# Design review: a minibinder against a META domain-containing protein

The target was a META domain-containing protein from Phaeovulum sp.

Target sequence: MHRLPLFLMASLAFAMPAAADPFAALPIGGQWRVVAIAGEAVPSGAEITLSRAAADSVGGKVICNTWSRPISASGEKLMLGGLTTTKMLCDFDFFKYEFAFNDLLGKVDSVREAAGGIELLANGAVVITAAR

Starting binder sequence: QLSKGELEGYLARIQRFRLGDKLYILALPTNPETGDRRLEVFEFPLEEVEDEDEAVEYVIEELRDWGVVEVEVR

The two are predicted to dock like this:
């Protein structure tokens, strides 16, 4: 009486989906110009820039001011830290773009590739669009 | 926080915009003699704003209480 329990231990390699890298659209050294905030186009005279300056830092220009924020990941989401900024009074006609950029950027929790640049999202809504 | 008369003789520009669930009113009082400028930001929950022009008038009254002599609305 011969039992043949040849268990082929087939390692089922689950093709687990790779965890999304929350920094995939923000490579270190990447630089972008902000072109829309809350669905409103940024005028060409209103210079707003974003760069991934280091692994833990983003920054750039916002009108006449220089800004930076720490950046980190929490799971698949991004976390932006407190704003460090110069505090010059820029052209008043552009203050709303500076204000809206600083406010909405602090709420961003993800970034994705888009045609010609990136989209920054807060709670699933695009709040900032930037071009390469 | 500004106090009554602190901006005596200033001329101010103001503008409004919506962002999220709030109305923002930005004011830039400027001293015409010295060029001194002070950015002031007012916010109003949109759910409490029936007429944005009333919020603008509230800001104008605050600026005048601070001594602003002329307000330009953009």
């Amino acid at each position: 009486m011969h039992r043949l329990p040849l268990f082929l231990m087939a390692s089922l390699a689950f093709a687990m989906p790779a965890a999304a890298d929350p920094f995939a659209a923000l490579p270190i050294g990447g630089q972008w110009r902000v072109v829309a905030i809350a669905g409103e186009a940024v005028p060409s005279g209103a210079e707003i820039t974003l760069s991934r300056a280091a692994a833990d830092s983003v920054g750039g220009k916002v009108i006449c001011n220089t800004w930076s924020r720490p950046i980190s990941a929490s799971g698949e989401k991004l976390m932006l830290g407190g704003l460090t900024t110069t505090k010059m009074l820029c052209d008043f006609d552009f203050f709303k773009y500076e204000f809206a950029f600083n406010d909405l950027l602090g709420k961003v929790d993800s970034v994705r590739e888009a045609a010609g640049g990136i989209e920054l999202l807060a709670n699933g809504a695009v709040v900032i669009t930037a071009a390469r | 926080q500004l106090s009554k008369g602190e901006l005596e003789g200033y001329l101010a520009r103001i503008q409004r915009f919506r962002l999220g669930d709030k109305l923002y009113i930005l004011a830039l009082p400027t001293n015409p003699e010295t060029g001194d400028r002070r950015l002031e930001v007012f916010e109003f929950p949109l759910e409490e704003v029936e007429d944005e022009d009333e919020a603008v008038e509230y800001v104008i009254e605050e600026l005048r209480d601070w001594g602003v002599v002329e307000v330009e609305v953009r």

All structures and outcomes described here were predicted, and none came from measurement.

## The target's Leu89 loop and Phe92

Round 1 tested I14L+R37N. Binder Ile14 only grazed target Phe92, while binder Arg37 lay against target Leu89 and hydrogen-bonded to its backbone. Computationally, the variant bound comparably to the starting design, which remained the parent sequence. Leu14 was just as peripheral, and Asn37 lost the hydrogen bond and hardly reached Leu89, suggesting that this loop contact was not essential.

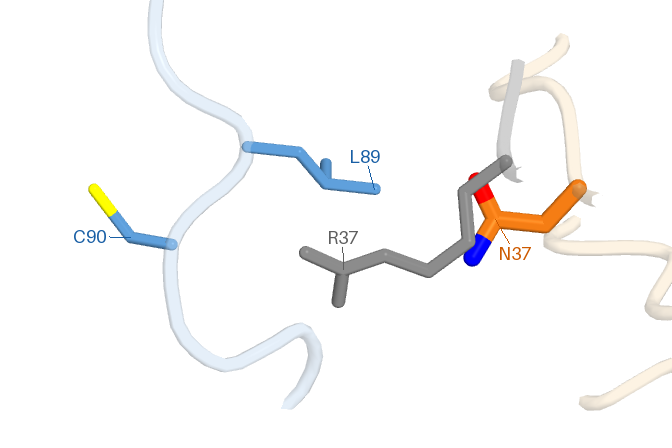
R37N beside target Leu89 and Cys90, with the old side chain in gray, the new one in orange and target residues in blue. Only one of the repeated predictions is pictured each time, with dashes for its possible hydrogen bonds; the text follows the consensus of the predictions, so the two can differ.

Round 2 introduced R13W+L26I. Binder Arg13 rested on target Phe92 and formed a salt bridge with Asp93, and binder Leu26 touched target Phe92 and Phe95. The pair yielded a binder predicted to grip more firmly, and it became the parent sequence. Trp13 kept the Phe92 contact without the salt bridge, Ile26 kept both partners, and binder Val41 now reached Phe95. Better nonpolar packing may have outweighed the lost charge pair, though neither substitution was tested alone.

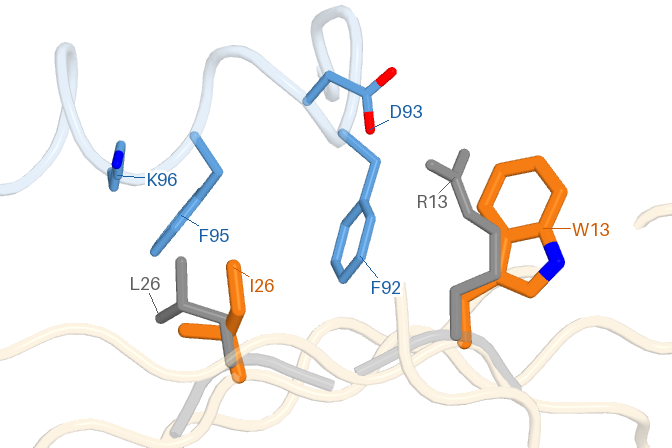
L26I+R13W with target Phe92, Asp93, Phe95 and Lys96.

Round 3 made I14V+I26P, changing the binder's Ile14, at the fringe of target Phe92, and its Ile26, against target Phe92 and Phe95. The variant was predicted to be affinity-enhancing and was carried forward. Val14 and Pro26 touched the same residues as their predecessors, and binder Arg37 regained its hydrogen bond to the target's Leu89 backbone. Proline often disrupts strands, but its compact ring may have suited the space beside these aromatics; the contacts alone did not settle the cause.

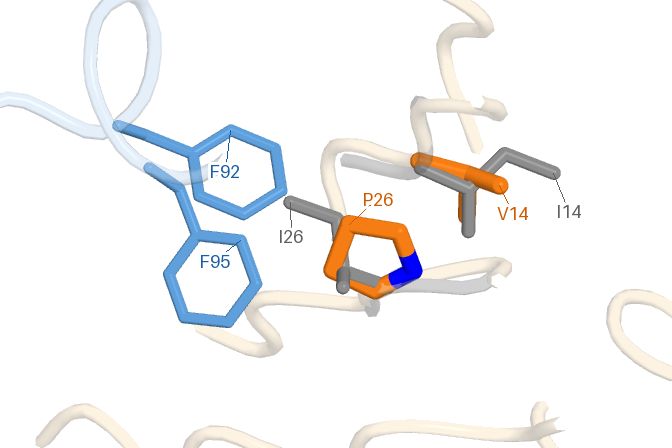
I26P+I14V with target Phe92 and Phe95.

## The target's helical face, Phe92 to Leu104

Round 4 combined F17L+L19A+A27G+L28F. Binder Phe17 lay across target Phe95, Lys96 and Phe99, and binder Leu19 across target Phe99, Ala100, Asp103 and Leu104. The binder's Leu28 met target Phe92, which its Ala27 only brushed. With these substitutions in place, the modelled binder fell far short of the parent sequence. Leu17 kept its partners, but Ala19 retained only Phe99 and Gly27 had no steady contact. Phe28 added Phe95, while binder Gln15 and Pro26 came away from Phe92. Lost coverage at position 19 and crowding at 28 were both plausible causes.

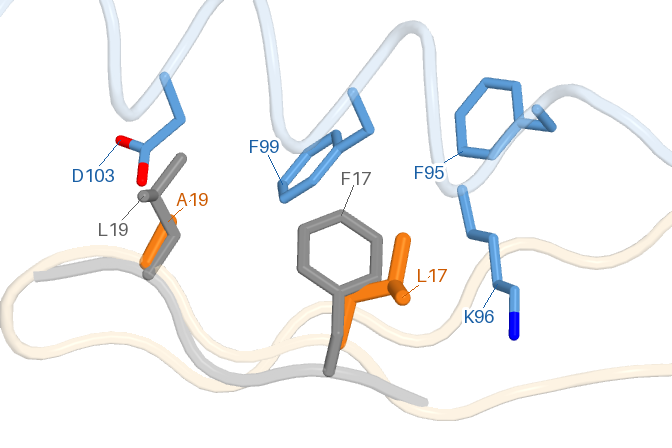
F17L+L19A with target Phe95, Lys96, Phe99 and Asp103, the old binder overlaid on the new pose.

Round 5, F17A+L19I, altered just the two binder residues spanning target Phe95 to Leu104. As a result, predicted affinity decreased sharply. Ala17 touched only target Lys96, Ile19 missed target Asp103, and binder Arg37 lost its hydrogen bond to the loop. New hydrogen bonds from binder Gln15 to the target backbone apparently could not offset these losses, notably the ring packing against Phe95 and Phe99.

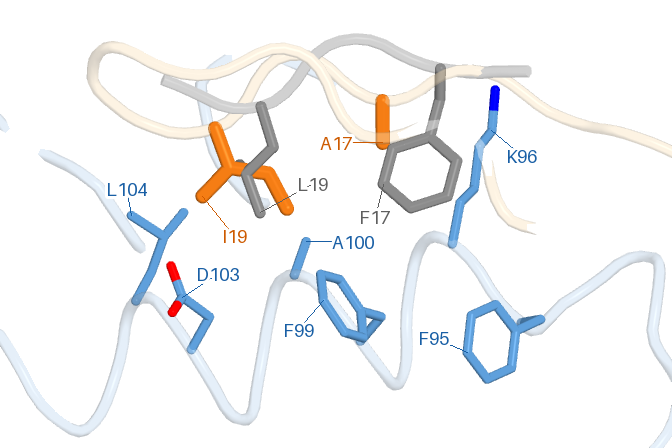
L19I+F17A with target Phe95, Lys96, Phe99, Ala100, Asp103 and Leu104.

Round 6 tried W13M+P26W. Binder Trp13 and Pro26 both touched target Phe92, with the proline also meeting Phe95. Computationally, this binder bound far less favorably than the parent sequence. Met13 stayed on Phe92 and Trp26 extended to target Lys96, but binder Phe17 lost Phe95 and binder Gln15 lost its hydrogen bond to the Phe92 backbone. The bulky indole at 26 may have displaced its neighbors.

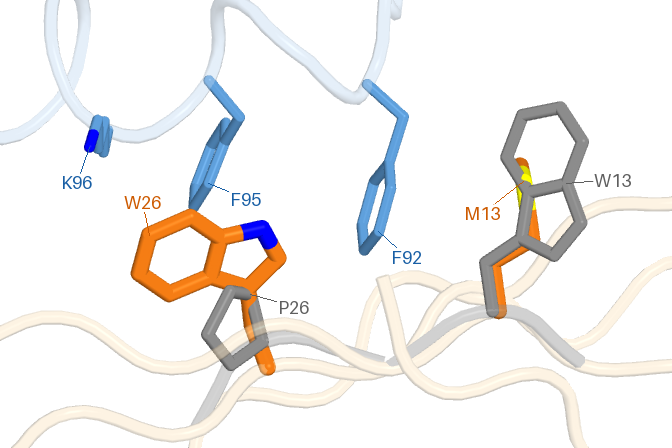
P26W+W13M with target Phe92, Phe95 and Lys96.

Round 7 brought W13F+F17L+P26M+R37V. The binder's Trp13, Phe17 and Pro26 together covered target Phe92, Phe95, Lys96 and Phe99, and its Arg37 held target Leu89. The resulting binder was expected to grip less firmly than the parent sequence. Phe13 kept Phe92, and Val37 touched Leu89 without a hydrogen bond. Leu17 retained only Lys96, while Met26 spread to Lys96 and Phe99. A flexible methionine was probably a poor stand-in for the Phe17 ring.

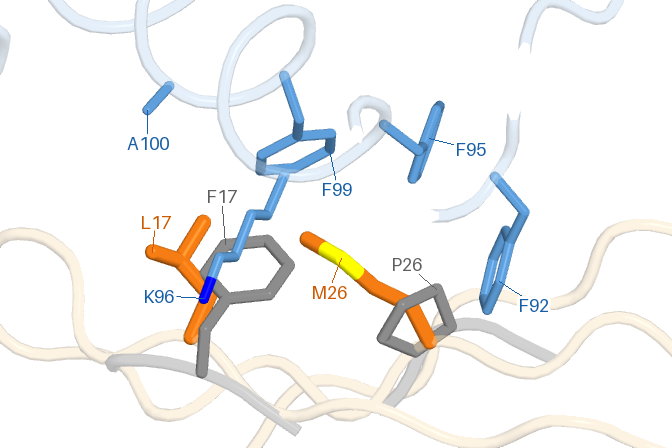
P26M+F17L with target Phe92, Phe95, Lys96, Phe99 and Ala100.

Round 8 tested F17W+L19W+Y24K+L39F. Binder Phe17, Leu19 and Tyr24 converged on target Phe99, and binder Leu39 touched target Leu89 and Phe95. The prediction classed the variant as affinity-lowering. Yet its contacts broadened: Trp17 added target Ala100, Trp19 reached target Ala38 and hydrogen-bonded to Asp103, Phe39 added target Phe92, and Lys24 stayed on Phe99. These contacts did not explain the decline, although the larger rings may have fitted with strain.

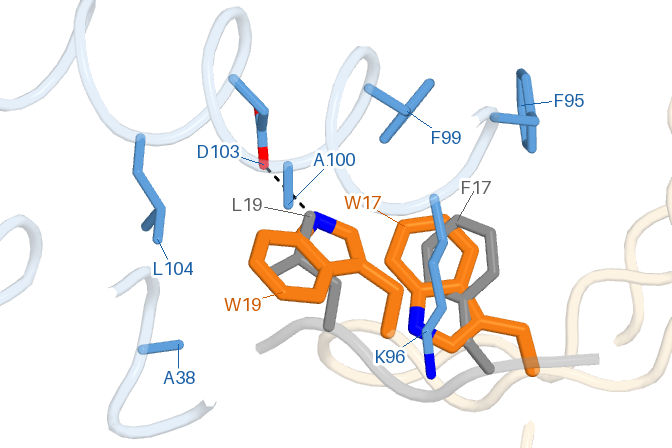
L19W+F17W with target Ala38, Phe95, Lys96, Phe99, Ala100, Asp103 and Leu104.

Round 9 made L19F+P26I, where binder Leu19 covered the target's Phe99 to Leu104 patch and binder Pro26 met target Phe92 and Phe95. With both in place, the binder was predicted to underperform the parent sequence. Each new residue kept the old partners, but binder Arg37 lost its loop hydrogen bond and binder Val41 left Phe95. Undoing the proline from round 3 may have contributed, as may a poorer fit of the rigid ring at 19.

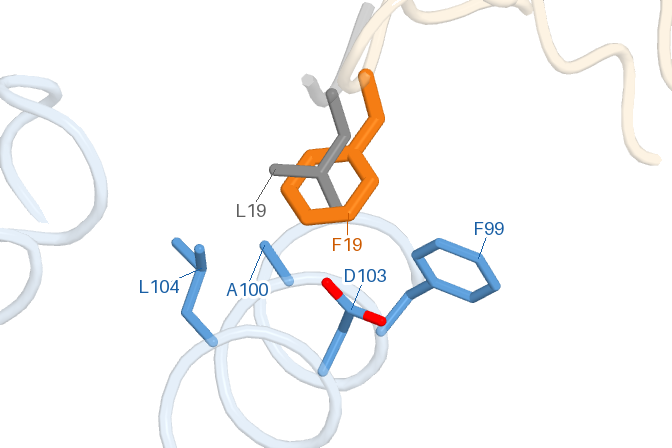
L19F with target Phe99, Ala100, Asp103 and Leu104.

Round 10 introduced L19E+L28F, replacing the binder leucines on that same patch and on target Phe92, respectively. Computed affinity dropped steeply as a result. Glu19 kept target Phe99 and Ala100 but put a negative charge near Asp103, a likely source of repulsion on a largely nonpolar surface. As in round 4, Phe28 reached target Phe95 while binder Gln15 and Pro26 lost their packing against Phe92, again suggesting crowding.

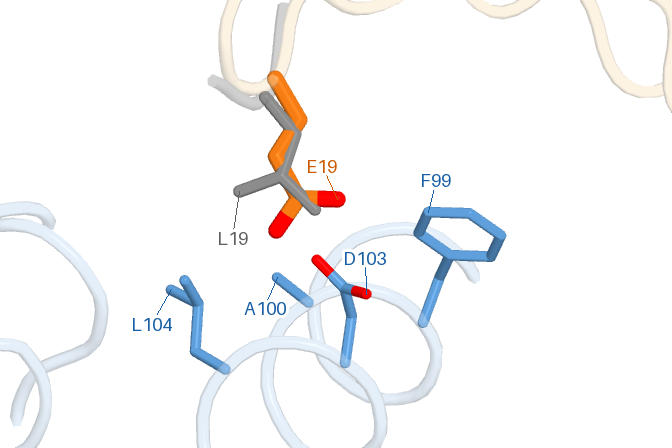
L19E with target Phe99, Ala100, Asp103 and Leu104.

## Target Asp93 and the neighboring aromatics

Round 11 tried Q15F+R74Q. Binder Gln15 lay on target Phe92 and hydrogen-bonded to its backbone, and binder Arg74 formed a salt bridge with target Asp93. In the computation, the variant bound much less favorably than the parent sequence. Both new residues touched Phe92, and Phe15 also met target Phe95, but the pose shifted and binder Leu19 left target Phe99 and Asp103. The lost polar interactions may have helped hold the binder in register.

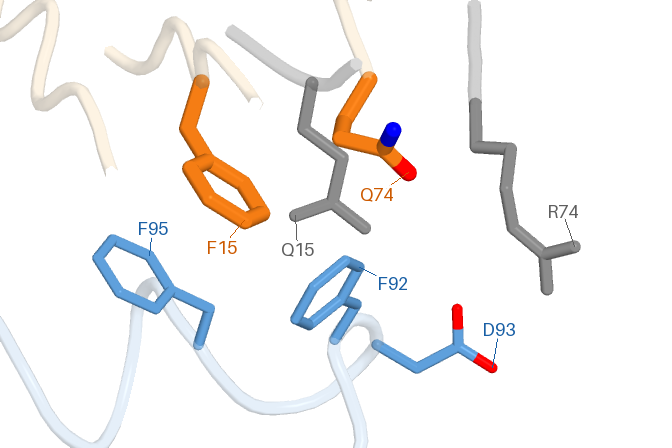
Q15F+R74Q with target Phe92, Asp93 and Phe95.

Round 12 tested F17V+P26L. Binder Phe17 touched target Phe95, Lys96 and Phe99, and binder Pro26 touched target Phe92 and Phe95. The pair yielded a far looser predicted grip than that of the parent sequence. Val17 only skimmed Lys96 and Phe99, while Leu26 contacted them and gave up Phe92. As in round 7, a longer side chain at 26 seemed unable to make up for a smaller one at 17.

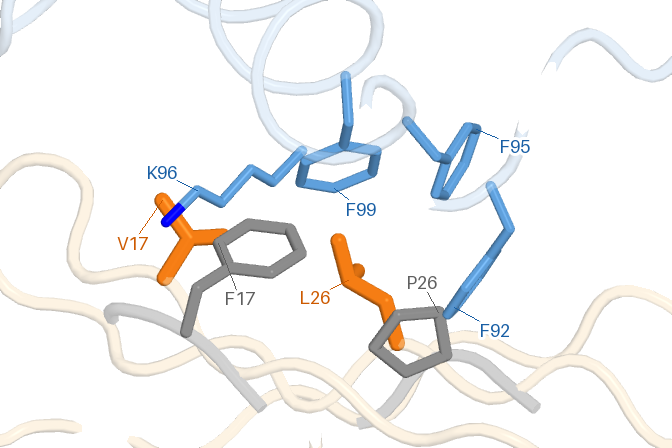
P26L+F17V with target Phe92, Phe95, Lys96 and Phe99.

Round 13 combined Y10W+W13R+Q15K+P29A. Binder Tyr10 and Pro29 had no lasting target contact, whereas binder Trp13 and Gln15 sat on target Phe92, the glutamine also bonding to its backbone. The variant was predicted to enhance affinity and became the parent sequence. Arg13 and Lys15 each lay against Phe92 and formed a salt bridge with target Asp93, while binder Arg74 lost its own. Binder Leu39 gained Phe92, and Trp10 and Ala29 stayed off the interface. Long basic side chains plausibly suited this spot by offering hydrocarbon to the ring and charge to the carboxylate, though no substitution was isolated.

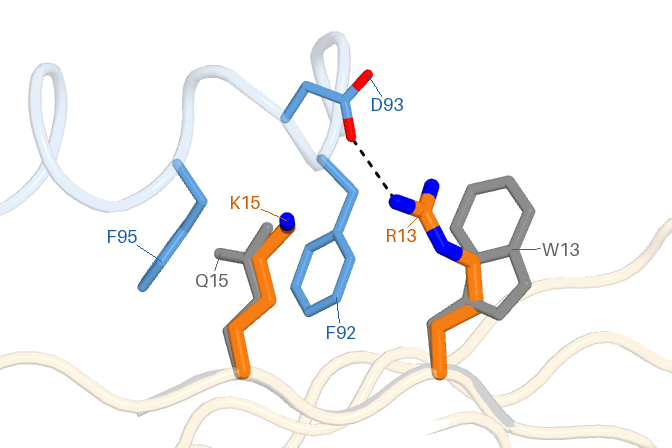
Q15K+W13R with target Phe92, Asp93 and Phe95.

Round 14 made R13N+A27Q. Binder Arg13 engaged target Phe92 and Asp93, and binder Ala27 grazed Phe92. With these changes, the modelled binder trailed the parent sequence by a wide margin. Asn13 made no steady contact, Gln27 remained marginal, and binder Arg37 and Leu39 both left target Leu89. Being short and neutral, asparagine probably supplied neither the packing nor the charge attraction of arginine.

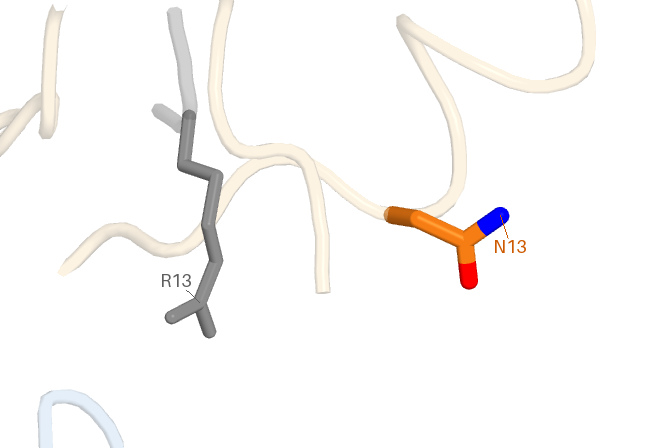
R13N with the old binder overlaid on the new pose and no target residue near enough to draw.

## The rim and center of the site

Round 15 introduced G20E+D51S at two binder loop positions without steady target contacts. Predicted affinity held about level, and the parent sequence was retained. Glu20 touched target Leu104 and formed a salt bridge with target Lys107, but also approached the like-charged Asp103. Ser51 stayed clear of the target. Attraction and repulsion at this rim may have roughly cancelled.

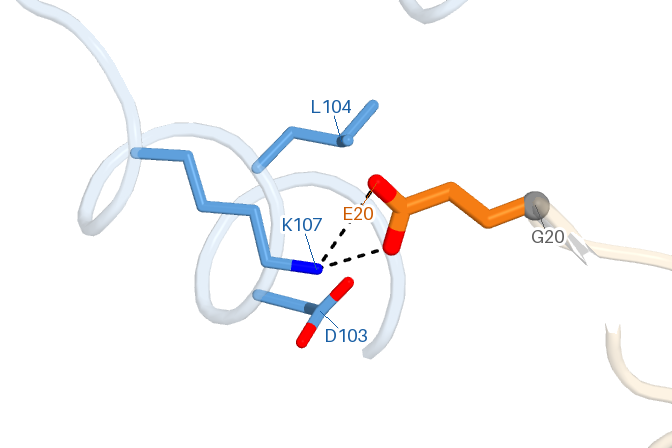
G20E with target Asp103, Leu104 and Lys107.

Round 16 tried K15E+L19F+A27M+L28I. Binder Lys15 paired with target Asp93 and, like binder Leu28 and more faintly Ala27, touched target Phe92. Binder Leu19 covered the target's Phe99 to Leu104 patch. Computationally, the variant compared unfavorably with the parent sequence. All the new residues kept the old packing partners, but Glu15 replaced the salt bridge with a like charge beside Asp93. That repulsion was a likely cause, though Phe19 had also accompanied the decline in round 9.

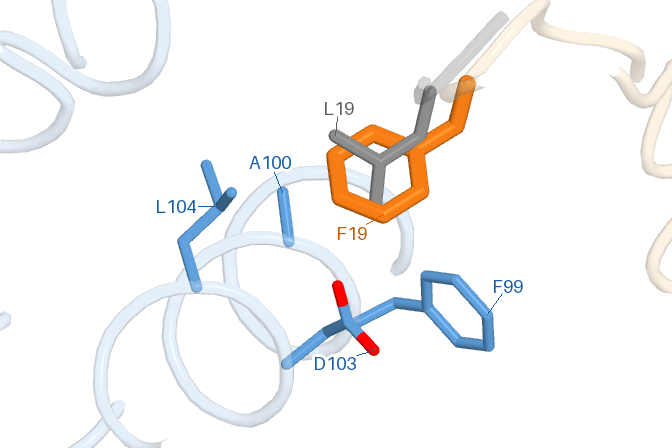
L19F beside target Phe99, Ala100, Asp103 and Leu104.

Round 17 tested R13F+F17V+L28Y+R37L. Binder Arg13 and Leu28 met target Phe92, with the arginine also bridging to Asp93. Binder Phe17 covered target Phe95, Lys96 and Phe99, and binder Arg37 held target Leu89. These substitutions yielded a binder expected to grip far less firmly than the parent sequence. It could not be placed reliably on the target, so no specific contacts could explain the result.

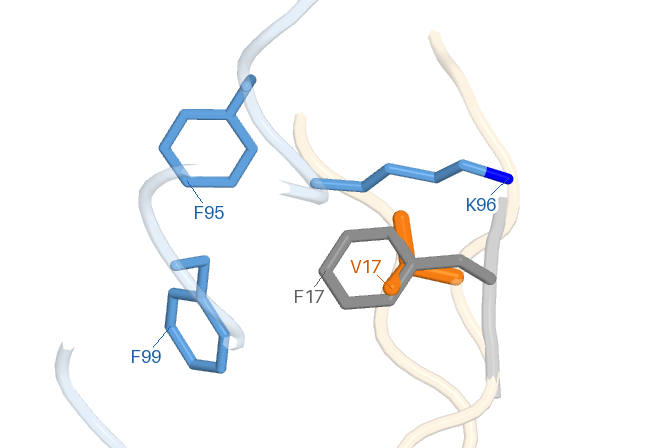
F17V with target Phe95, Lys96 and Phe99, the variant overlaid on the earlier design's pose.

## The whole interface

The best design came from round 13 and was predicted to bind far better than the start, with a confidently modelled interface. Its net changes were Y10W+I14V+Q15K+L26P+P29A, position 13 having returned to arginine.

Final binder sequence: QLSKGELEGWLARVKRFRLGDKLYIPALATNPETGDRRLEVFEFPLEEVEDEDEAVEYVIEELRDWGVVEVEVR

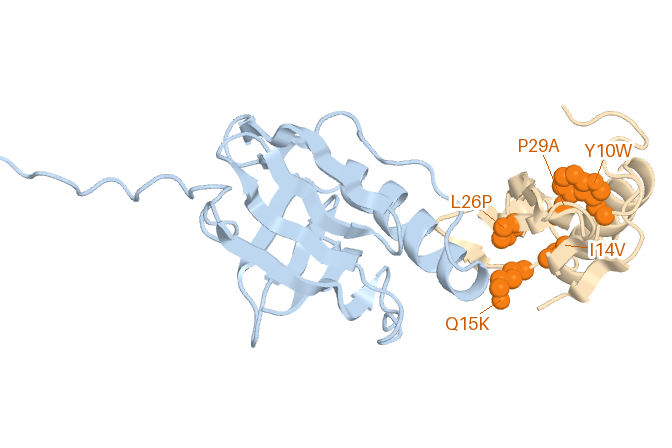
The final complex, with the target in pale blue, the binder in pale orange and side chains that differ from the start as orange spheres.

The predictions favored close nonpolar coverage of target Phe92, Phe95 and Phe99, with positive charge beside Asp93. Because substitutions always came in groups, each positional preference remained an inference. On the binder, the favored core was phenylalanine at 17, leucine at 19 and a compact proline at 26, supported by Tyr24, Leu28, Leu39 and Val41. Binder Arg13 and Lys15 served both Phe92 and Asp93, although tryptophan was also accommodated at 13. Binder Arg37 held the target's Leu89 loop but appeared replaceable in the starting design.

The predictions disfavored variants that shrank or enlarged binder residues 17 and 19, replaced Pro26 with something bulkier, put an aromatic ring at 15 or 28, or left a short neutral residue at 13. They also argued against acidic side chains at binder positions 15 and 19, which faced target Asp93 and Asp103.